# Nanobody swaps against a Lactobacillus DUF4160 protein

The target was a DUF4160 domain-containing protein from Lactobacillus.

Target sequence: MPKLFMIGAFAIYFWSNESGEPVHVHVAPKRPSSHSVKFWITQDGQVVLANNNLHLSQHEINFLSRYISLQTKYICEKWKEQFGELTFYC

Starting nanobody, numbered sequentially along the chain: QVQLQESGGGLVQPGGSLRLSCAASGRISGHHLNSWFRQAPGKEREFVAVANSGGDRAFYADSVQGRFTVSRDDAKNTVYLQMNSLKPEDTAVYYCAIQLLGSPDGSYLYWGQGTQVTVSS

Predicted complex (target, then binder):
Amino acid sequence: MPKLFMIGAFAIYFWSNESGEPVHVHVAPKRPSSHSVKFWITQDGQVVLANNNLHLSQHEINFLSRYISLQTKYICEKWKEQFGELTFYC
Amino acid sequence: QVQLQESGGGLVQPGGSLRLSCAASGRISGHHLNSWFRQAPGKEREFVAVANSGGDRAFYADSVQGRFTVSRDDAKNTVYLQMNSLKPEDTAVYYCAIQLLGSPDGSYLYWGQGTQVTVSS
């Protein structure tokens, strides 16, 4: 399961068993977890909140979204390496 | 192995400007993030700015937005923090950091030693 990078104490990642899904990342404290925040990566390289299962504040969500947006090209490259294709929810 | 050396700190009057430099030694290949943090006496280290390795996107803390700018000179392997309209509240030790993307636990996060910035009349 790839762990893409860290933002402070948050891990940014996707699971190795997400073949066929649109490109997204999860965010969880310290390490990958079943309780996470999920963001879609758009075809235009933007970041859109899918769900907030950690109940993070809007300020935290905005910060994470903007930080992740710095690396959408990298995220898509890693996704394609893992699953062989890119599809986008939006 | 990457070693970071900050420079350019000093004493400046309110409203003044400083440019901090962060020179990296060693090879930085692949995707990475270039960050600046600061720590005032008695406070926790706080985020200041971050830019991607391509330099086309950057993000700033609200407290410095519009006053600070990150830039990079790839030929010199150096990242800069241009600080304008400085305020006493900007007084801190400033640290640069590089995060290599793909680090499983942040073990590839490299920090500089810090450079002091003091804004005082």

All structures and binding effects here were computed, not measured.

## L33D+G106Q

Binder Leu33 (CDR1) and Gly106 (CDR3) had no assignable contacts, because the starting nanobody could not be placed reliably. The double swap was predicted to reduce binding. Its placement was also uncertain, so contacts offered no explanation, and the starting sequence was kept.

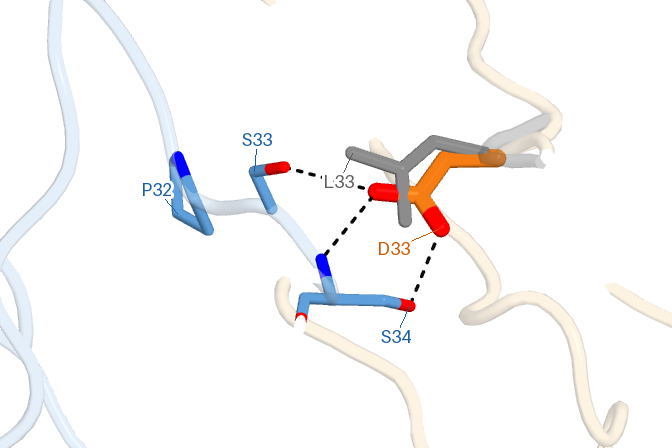
L33D near target Pro32, Ser33 and Ser34, with the old binder overlaid on the new pose (old side chain gray, new orange, target blue). In every panel, a dashed line is a polar contact in that particular model; some don't hold up in repeat predictions, and the text doesn't count them.

## G106N

Binder Gly106, still without known contacts, became asparagine. The mutant's affinity was estimated to be higher than that of the parent sequence, and it was carried forward. Asn106 hydrogen-bonded to the backbone of target Lys3 and Leu4 and lay against Phe5, which may have helped settle the pose.

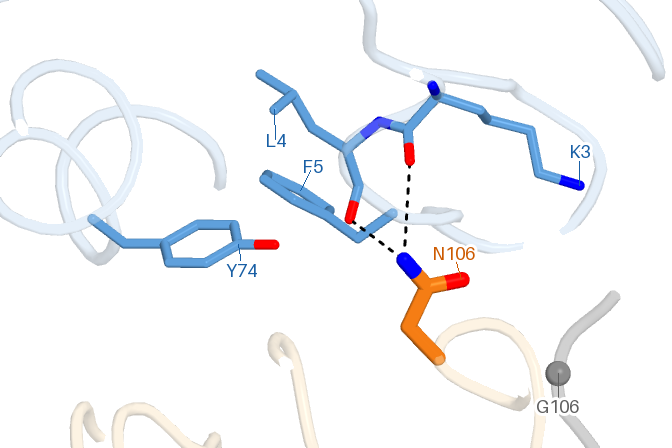
G106N with target Lys3, Leu4, Phe5 and Tyr74, the old binder overlaid on the new pose.

## L33F

Binder Leu33 now rested against the target's helical Tyr67, Leu70 and Gln71. Phenylalanine here raised predicted affinity greatly and was kept. Phe33 retained those neighbors and reached target strand residue Phe5, probably filling the space between helix and strand better. The binder's His32 backbone gained a hydrogen bond to target Gln71, while binder Asn52 and Arg57 lost bonds to the backbone of target Leu70 and Gly45, respectively.

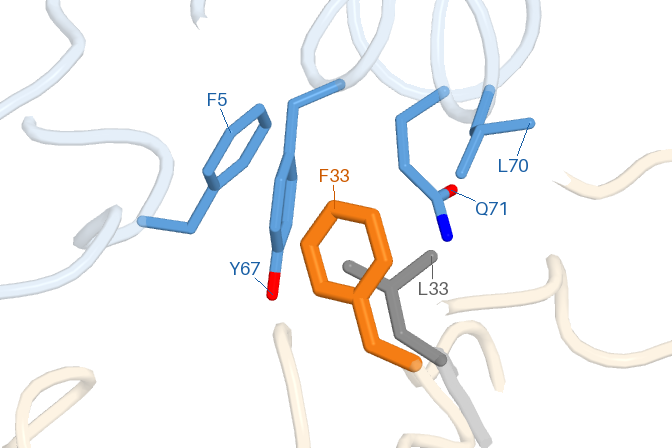
L33F with target Phe5, Tyr67, Leu70 and Gln71.

## S53T

Binder Ser53 (CDR2) only grazed target Gln71. Following the swap to threonine, modelled binding was essentially unaltered, and serine stayed. Thr53 was equally peripheral, so its extra methyl apparently had little to engage.

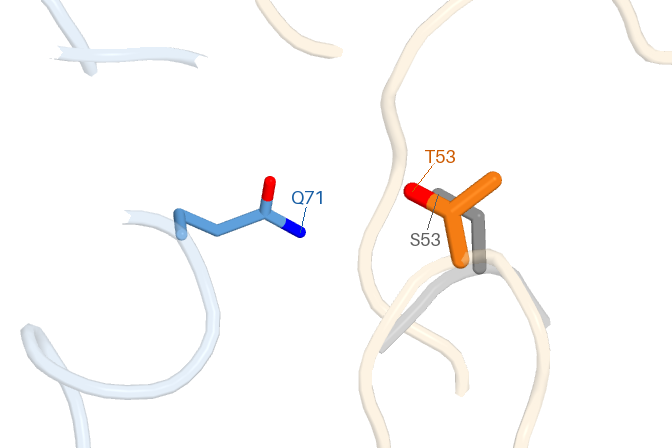
S53T beside target Gln71.

## H31Y+R57K

Binder His31 (CDR1) lay against target Tyr74 and hydrogen-bonded to Glu77, while binder Arg57 (CDR2) bonded to the backbone of target Ser69. Together the swaps improved predicted binding, and both entered the parent sequence. Tyr31 kept histidine's contacts and added target Lys73, whereas Lys57 only brushed target Ser69 and Leu70. The larger ring was a plausible contributor, but neither swap was tested alone.

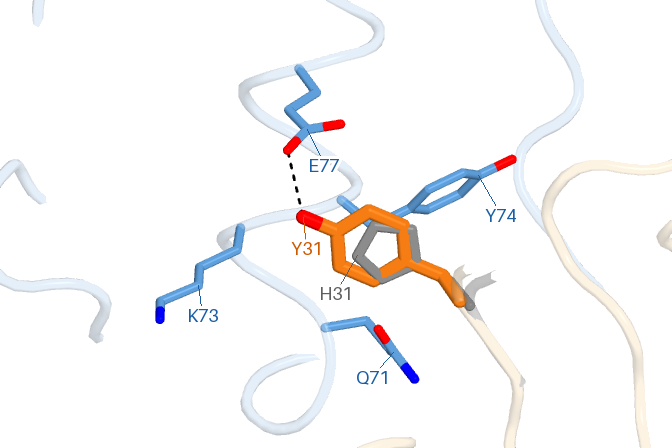
H31Y with target Gln71, Lys73, Tyr74 and Glu77.

## L101R

Binder Leu101 (CDR3) nestled among target Phe5, Gln71 and Tyr74, its backbone hydrogen-bonded to Tyr74. The arginine mutant's estimated affinity was far below that of the parent sequence, and it was dropped. It could no longer be placed reliably, perhaps because a long, charged side chain suited this aromatic patch poorly.

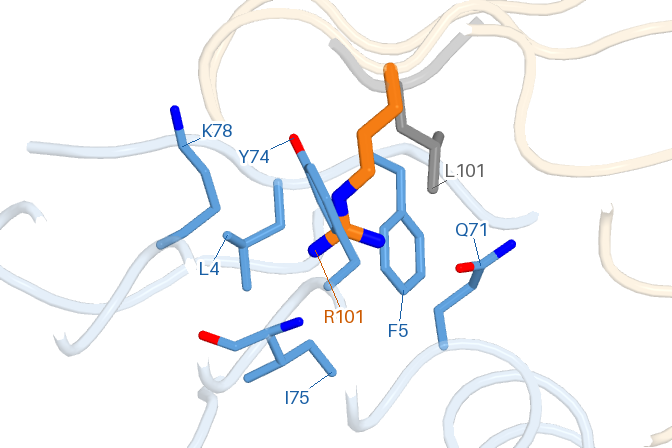
L101R overlaid on the earlier pose, with target Leu4, Phe5, Gln71, Tyr74, Ile75 and Lys78.

## N106G

Binder Asn106 was hydrogen-bonded to the backbone of target Lys3 and Leu4. Restoring glycine raised predicted affinity, and this mutant became the parent sequence. Gly106 only skimmed target Lys3, Leu4 and Tyr74, but its loop shifted. The backbone bond to target Tyr74 passed from binder Leu101 to Gly102, and binder Ser107 moved from target Met6 to Phe5. With the pose established, glycine's flexibility may have been worth more than asparagine's bonds.

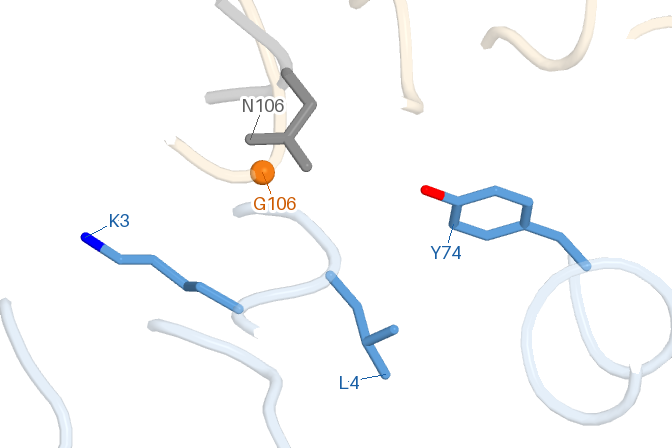
N106G with target Lys3, Leu4 and Tyr74.

## G106L

Binder Gly106, in light contact with target Lys3, Leu4 and Tyr74, became leucine. Modelled binding was reduced, so glycine stayed. Leu106 pressed against target Lys3, Leu4 and Phe5, but binder Ser107 lost Phe5. The added bulk probably disturbed the loop's fit.

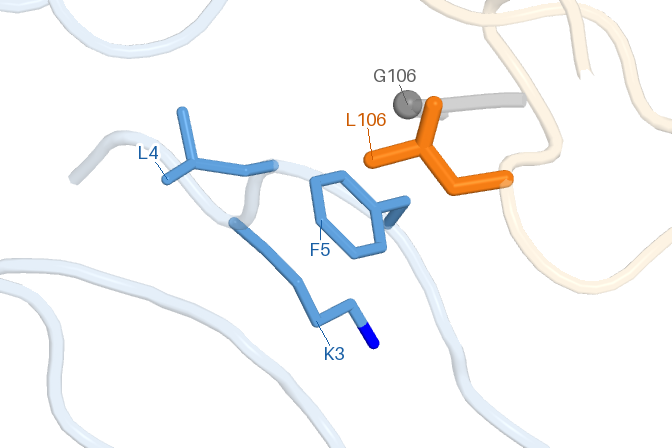
G106L with target Lys3, Leu4 and Phe5, the old binder overlaid on the new pose.

## F59D

Binder Phe59 (CDR2) covered the target's helical Phe63, Arg66 and Tyr67. Aspartate weakened predicted binding and was not kept. Asp59 formed a salt bridge with target Arg66 but left both aromatic rings, and the charge pair apparently did not repay that lost nonpolar contact.

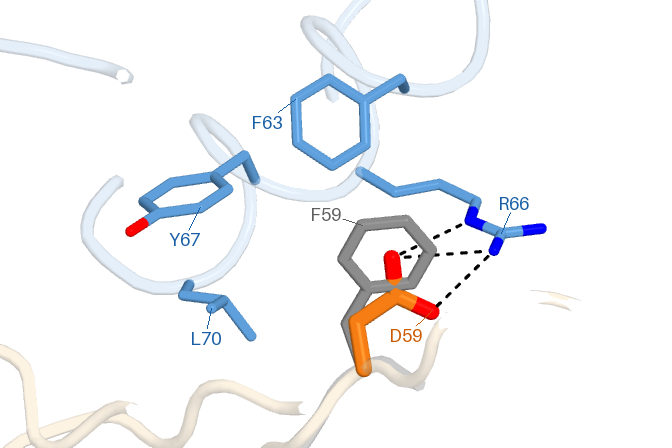
F59D with target Phe63, Arg66, Tyr67 and Leu70.

## Y31F+L101M

Binder Tyr31 lay along target Lys73, Tyr74 and Glu77, hydrogen-bonding to the last, and binder Leu101 contacted target Phe5, Gln71 and Tyr74. The double mutant's estimated affinity was much lower than that of the parent sequence, which was retained. Phe31 lost the hydrogen bond and Met101 lost Gln71. Either loss could have mattered.

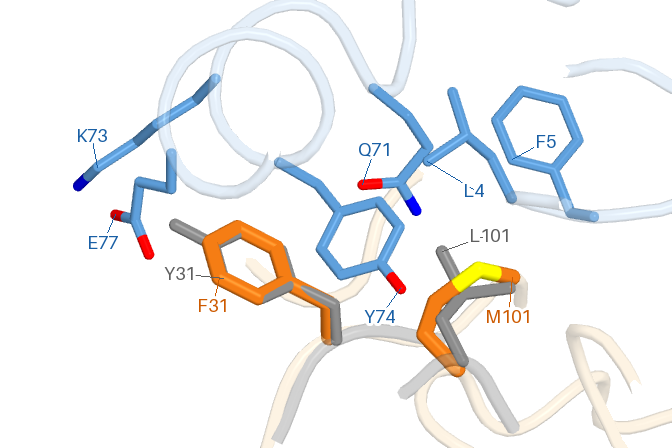
Y31F+L101M with target Leu4, Phe5, Gln71, Lys73, Tyr74 and Glu77.

## Y31F

This swap removed only the binder Tyr31 hydroxyl, which bonded to target Glu77. It lowered predicted affinity and was discarded. Phe31 still touched target Lys73, Tyr74 and Glu77, so the missing hydrogen bond was the likely cost. The steeper fall in the double mutant suggested that methionine at 101 had also hurt.

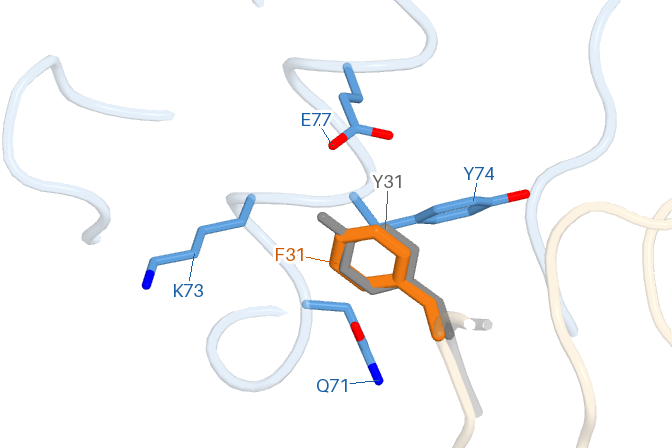
Y31F with target Gln71, Lys73, Tyr74 and Glu77.

## F59L

Binder Phe59, lying over target Phe63, Arg66 and Tyr67, became leucine. Following the swap, modelled binding was reduced, and phenylalanine stayed. Leu59 kept the same partners, and binder Asp62 gained a hydrogen bond to target His59. However, the binder's framework Phe47 lost target Tyr67, hinting at a poorer local fit.

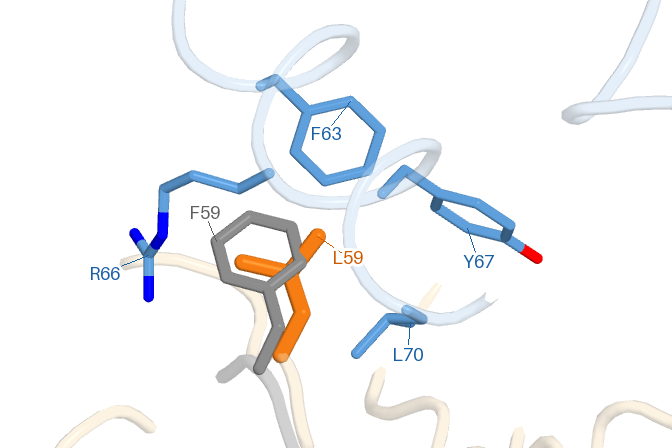
F59L with target Phe63, Arg66, Tyr67 and Leu70.

## V50T

Binder Val50 (CDR2) sat against target Tyr67 and Leu70. Threonine sharply reduced predicted binding and was rejected. Thr50 kept both neighbors, binder Lys57 and Phe59 gained contact with target Leu70, and binder Asp62 formed a salt bridge with target Arg66. Since threonine resembles valine in shape, the likely penalty was burying a hydroxyl in a nonpolar spot.

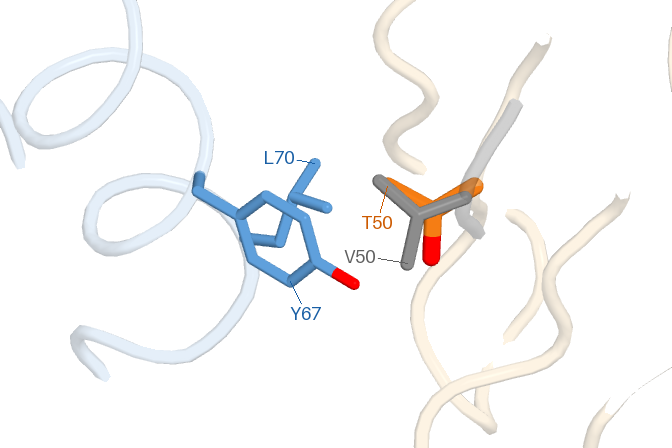
V50T with target Tyr67 and Leu70.

## F59V

Valine replaced binder Phe59 over target Phe63, Arg66 and Tyr67. Estimated affinity was close to that of the parent sequence, which remained in place. Val59 traded Tyr67 for target Leu70, and binder Asp62 again bonded to target His59. A ring thus seemed dispensable. Unlike leucine, valine reached Leu70 and spared binder Phe47's contacts, which might explain the difference.

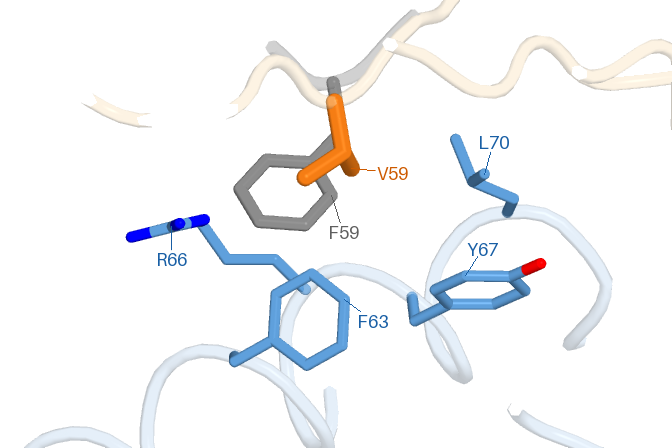
F59V with target Phe63, Arg66, Tyr67 and Leu70.

## S35Y

Binder Ser35 (CDR1) made only glancing contact with target Tyr67. Tyrosine lowered predicted affinity greatly, so serine stayed. Tyr35 leaned on Tyr67 and hydrogen-bonded to it, and binder Lys57 and Phe59 gained contacts around target Leu70. But binder Phe47 lost target Phe63 and Tyr67, and binder Ser107 lost target Phe5. The large ring probably crowded the interface out of alignment.

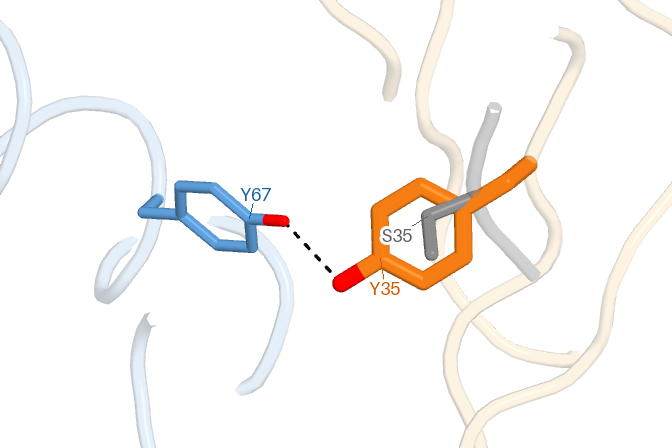
S35Y beside target Tyr67.

## F33L+D105R

Binder Phe33 spanned target Phe5, Tyr67, Leu70 and Gln71, while binder Asp105 (CDR3) brushed target Lys3. Following both swaps, modelled binding was greatly reduced, and neither was kept. Leu33 no longer reached Phe5 and Arg105 found no stable partner, though binder Lys57 gained a bond to the target's Ser69 backbone. Losing the ring fitted the earlier L33F result, but a positive charge near Lys3 may also have contributed.

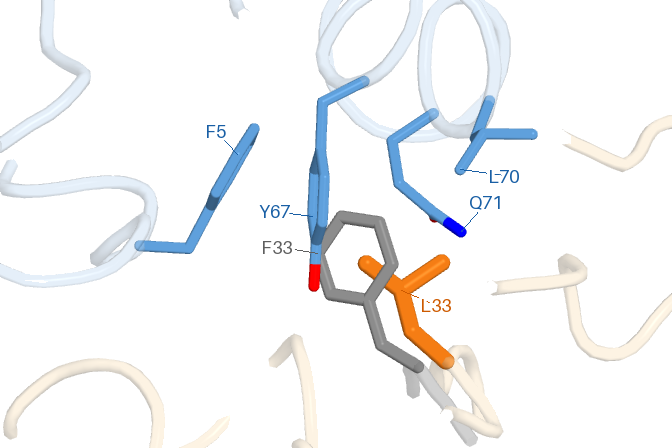
F33L with target Phe5, Tyr67, Leu70 and Gln71.

## G106P

Proline replaced binder Gly106, which skimmed target Lys3, Leu4 and Tyr74. The swap was predicted to reduce binding, and glycine stayed. Pro106 contacted target Leu4 and Phe5, but the Tyr74 bond returned from binder Gly102 to Leu101, and binder Ser107 slipped back to target Met6. This resembled the Asn106 arrangement, suggesting that the better loop fit needed glycine.

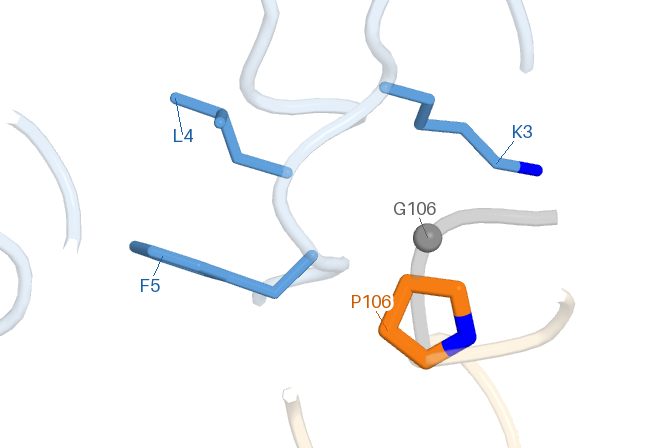
G106P with target Lys3, Leu4 and Phe5.

## What the target wants from a binder

The best design was the N106G mutant, which differed from the start by H31Y, L33F and R57K. It had a confidently modelled interface and far better predicted binding.

Final sequence: QVQLQESGGGLVQPGGSLRLSCAASGRISGYHFNSWFRQAPGKEREFVAVANSGGDKAFYADSVQGRFTVSRDDAKNTVYLQMNSLKPEDTAVYYCAIQLLGSPDGSYLYWGQGTQVTVSS

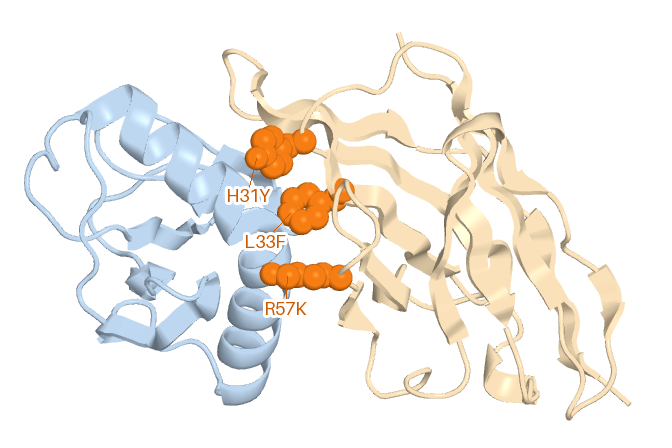
The final complex, with the target pale blue, the binder pale orange and the side chains changed from the start as orange spheres.

The predictions favored nonpolar coverage of the target's helical surface from Phe63 to Tyr74 and the adjoining strand at Phe5. On the binder, that meant phenylalanine at 33 to bridge helix and strand, valine at 50 against target Tyr67 and Leu70, and leucine at 101 between target Phe5 and Tyr74. Beside framework Phe47, position 59 accepted phenylalanine or valine, but did less well with leucine or aspartate. At 31, tyrosine offered both a ring and a hydrogen-bond donor for target Glu77. Bonds from the binder's His32 and Gly102 backbones to target Gln71 and Tyr74, and from binder Gln99 to the target's Met6 backbone, supported this core.

The predictions also favored keeping 35 small and, once the pose was established, 106 as glycine. They disfavored a hydroxyl at 50, arginine at 101, and new hydrogen bonds or salt bridges gained at the expense of existing nonpolar contacts.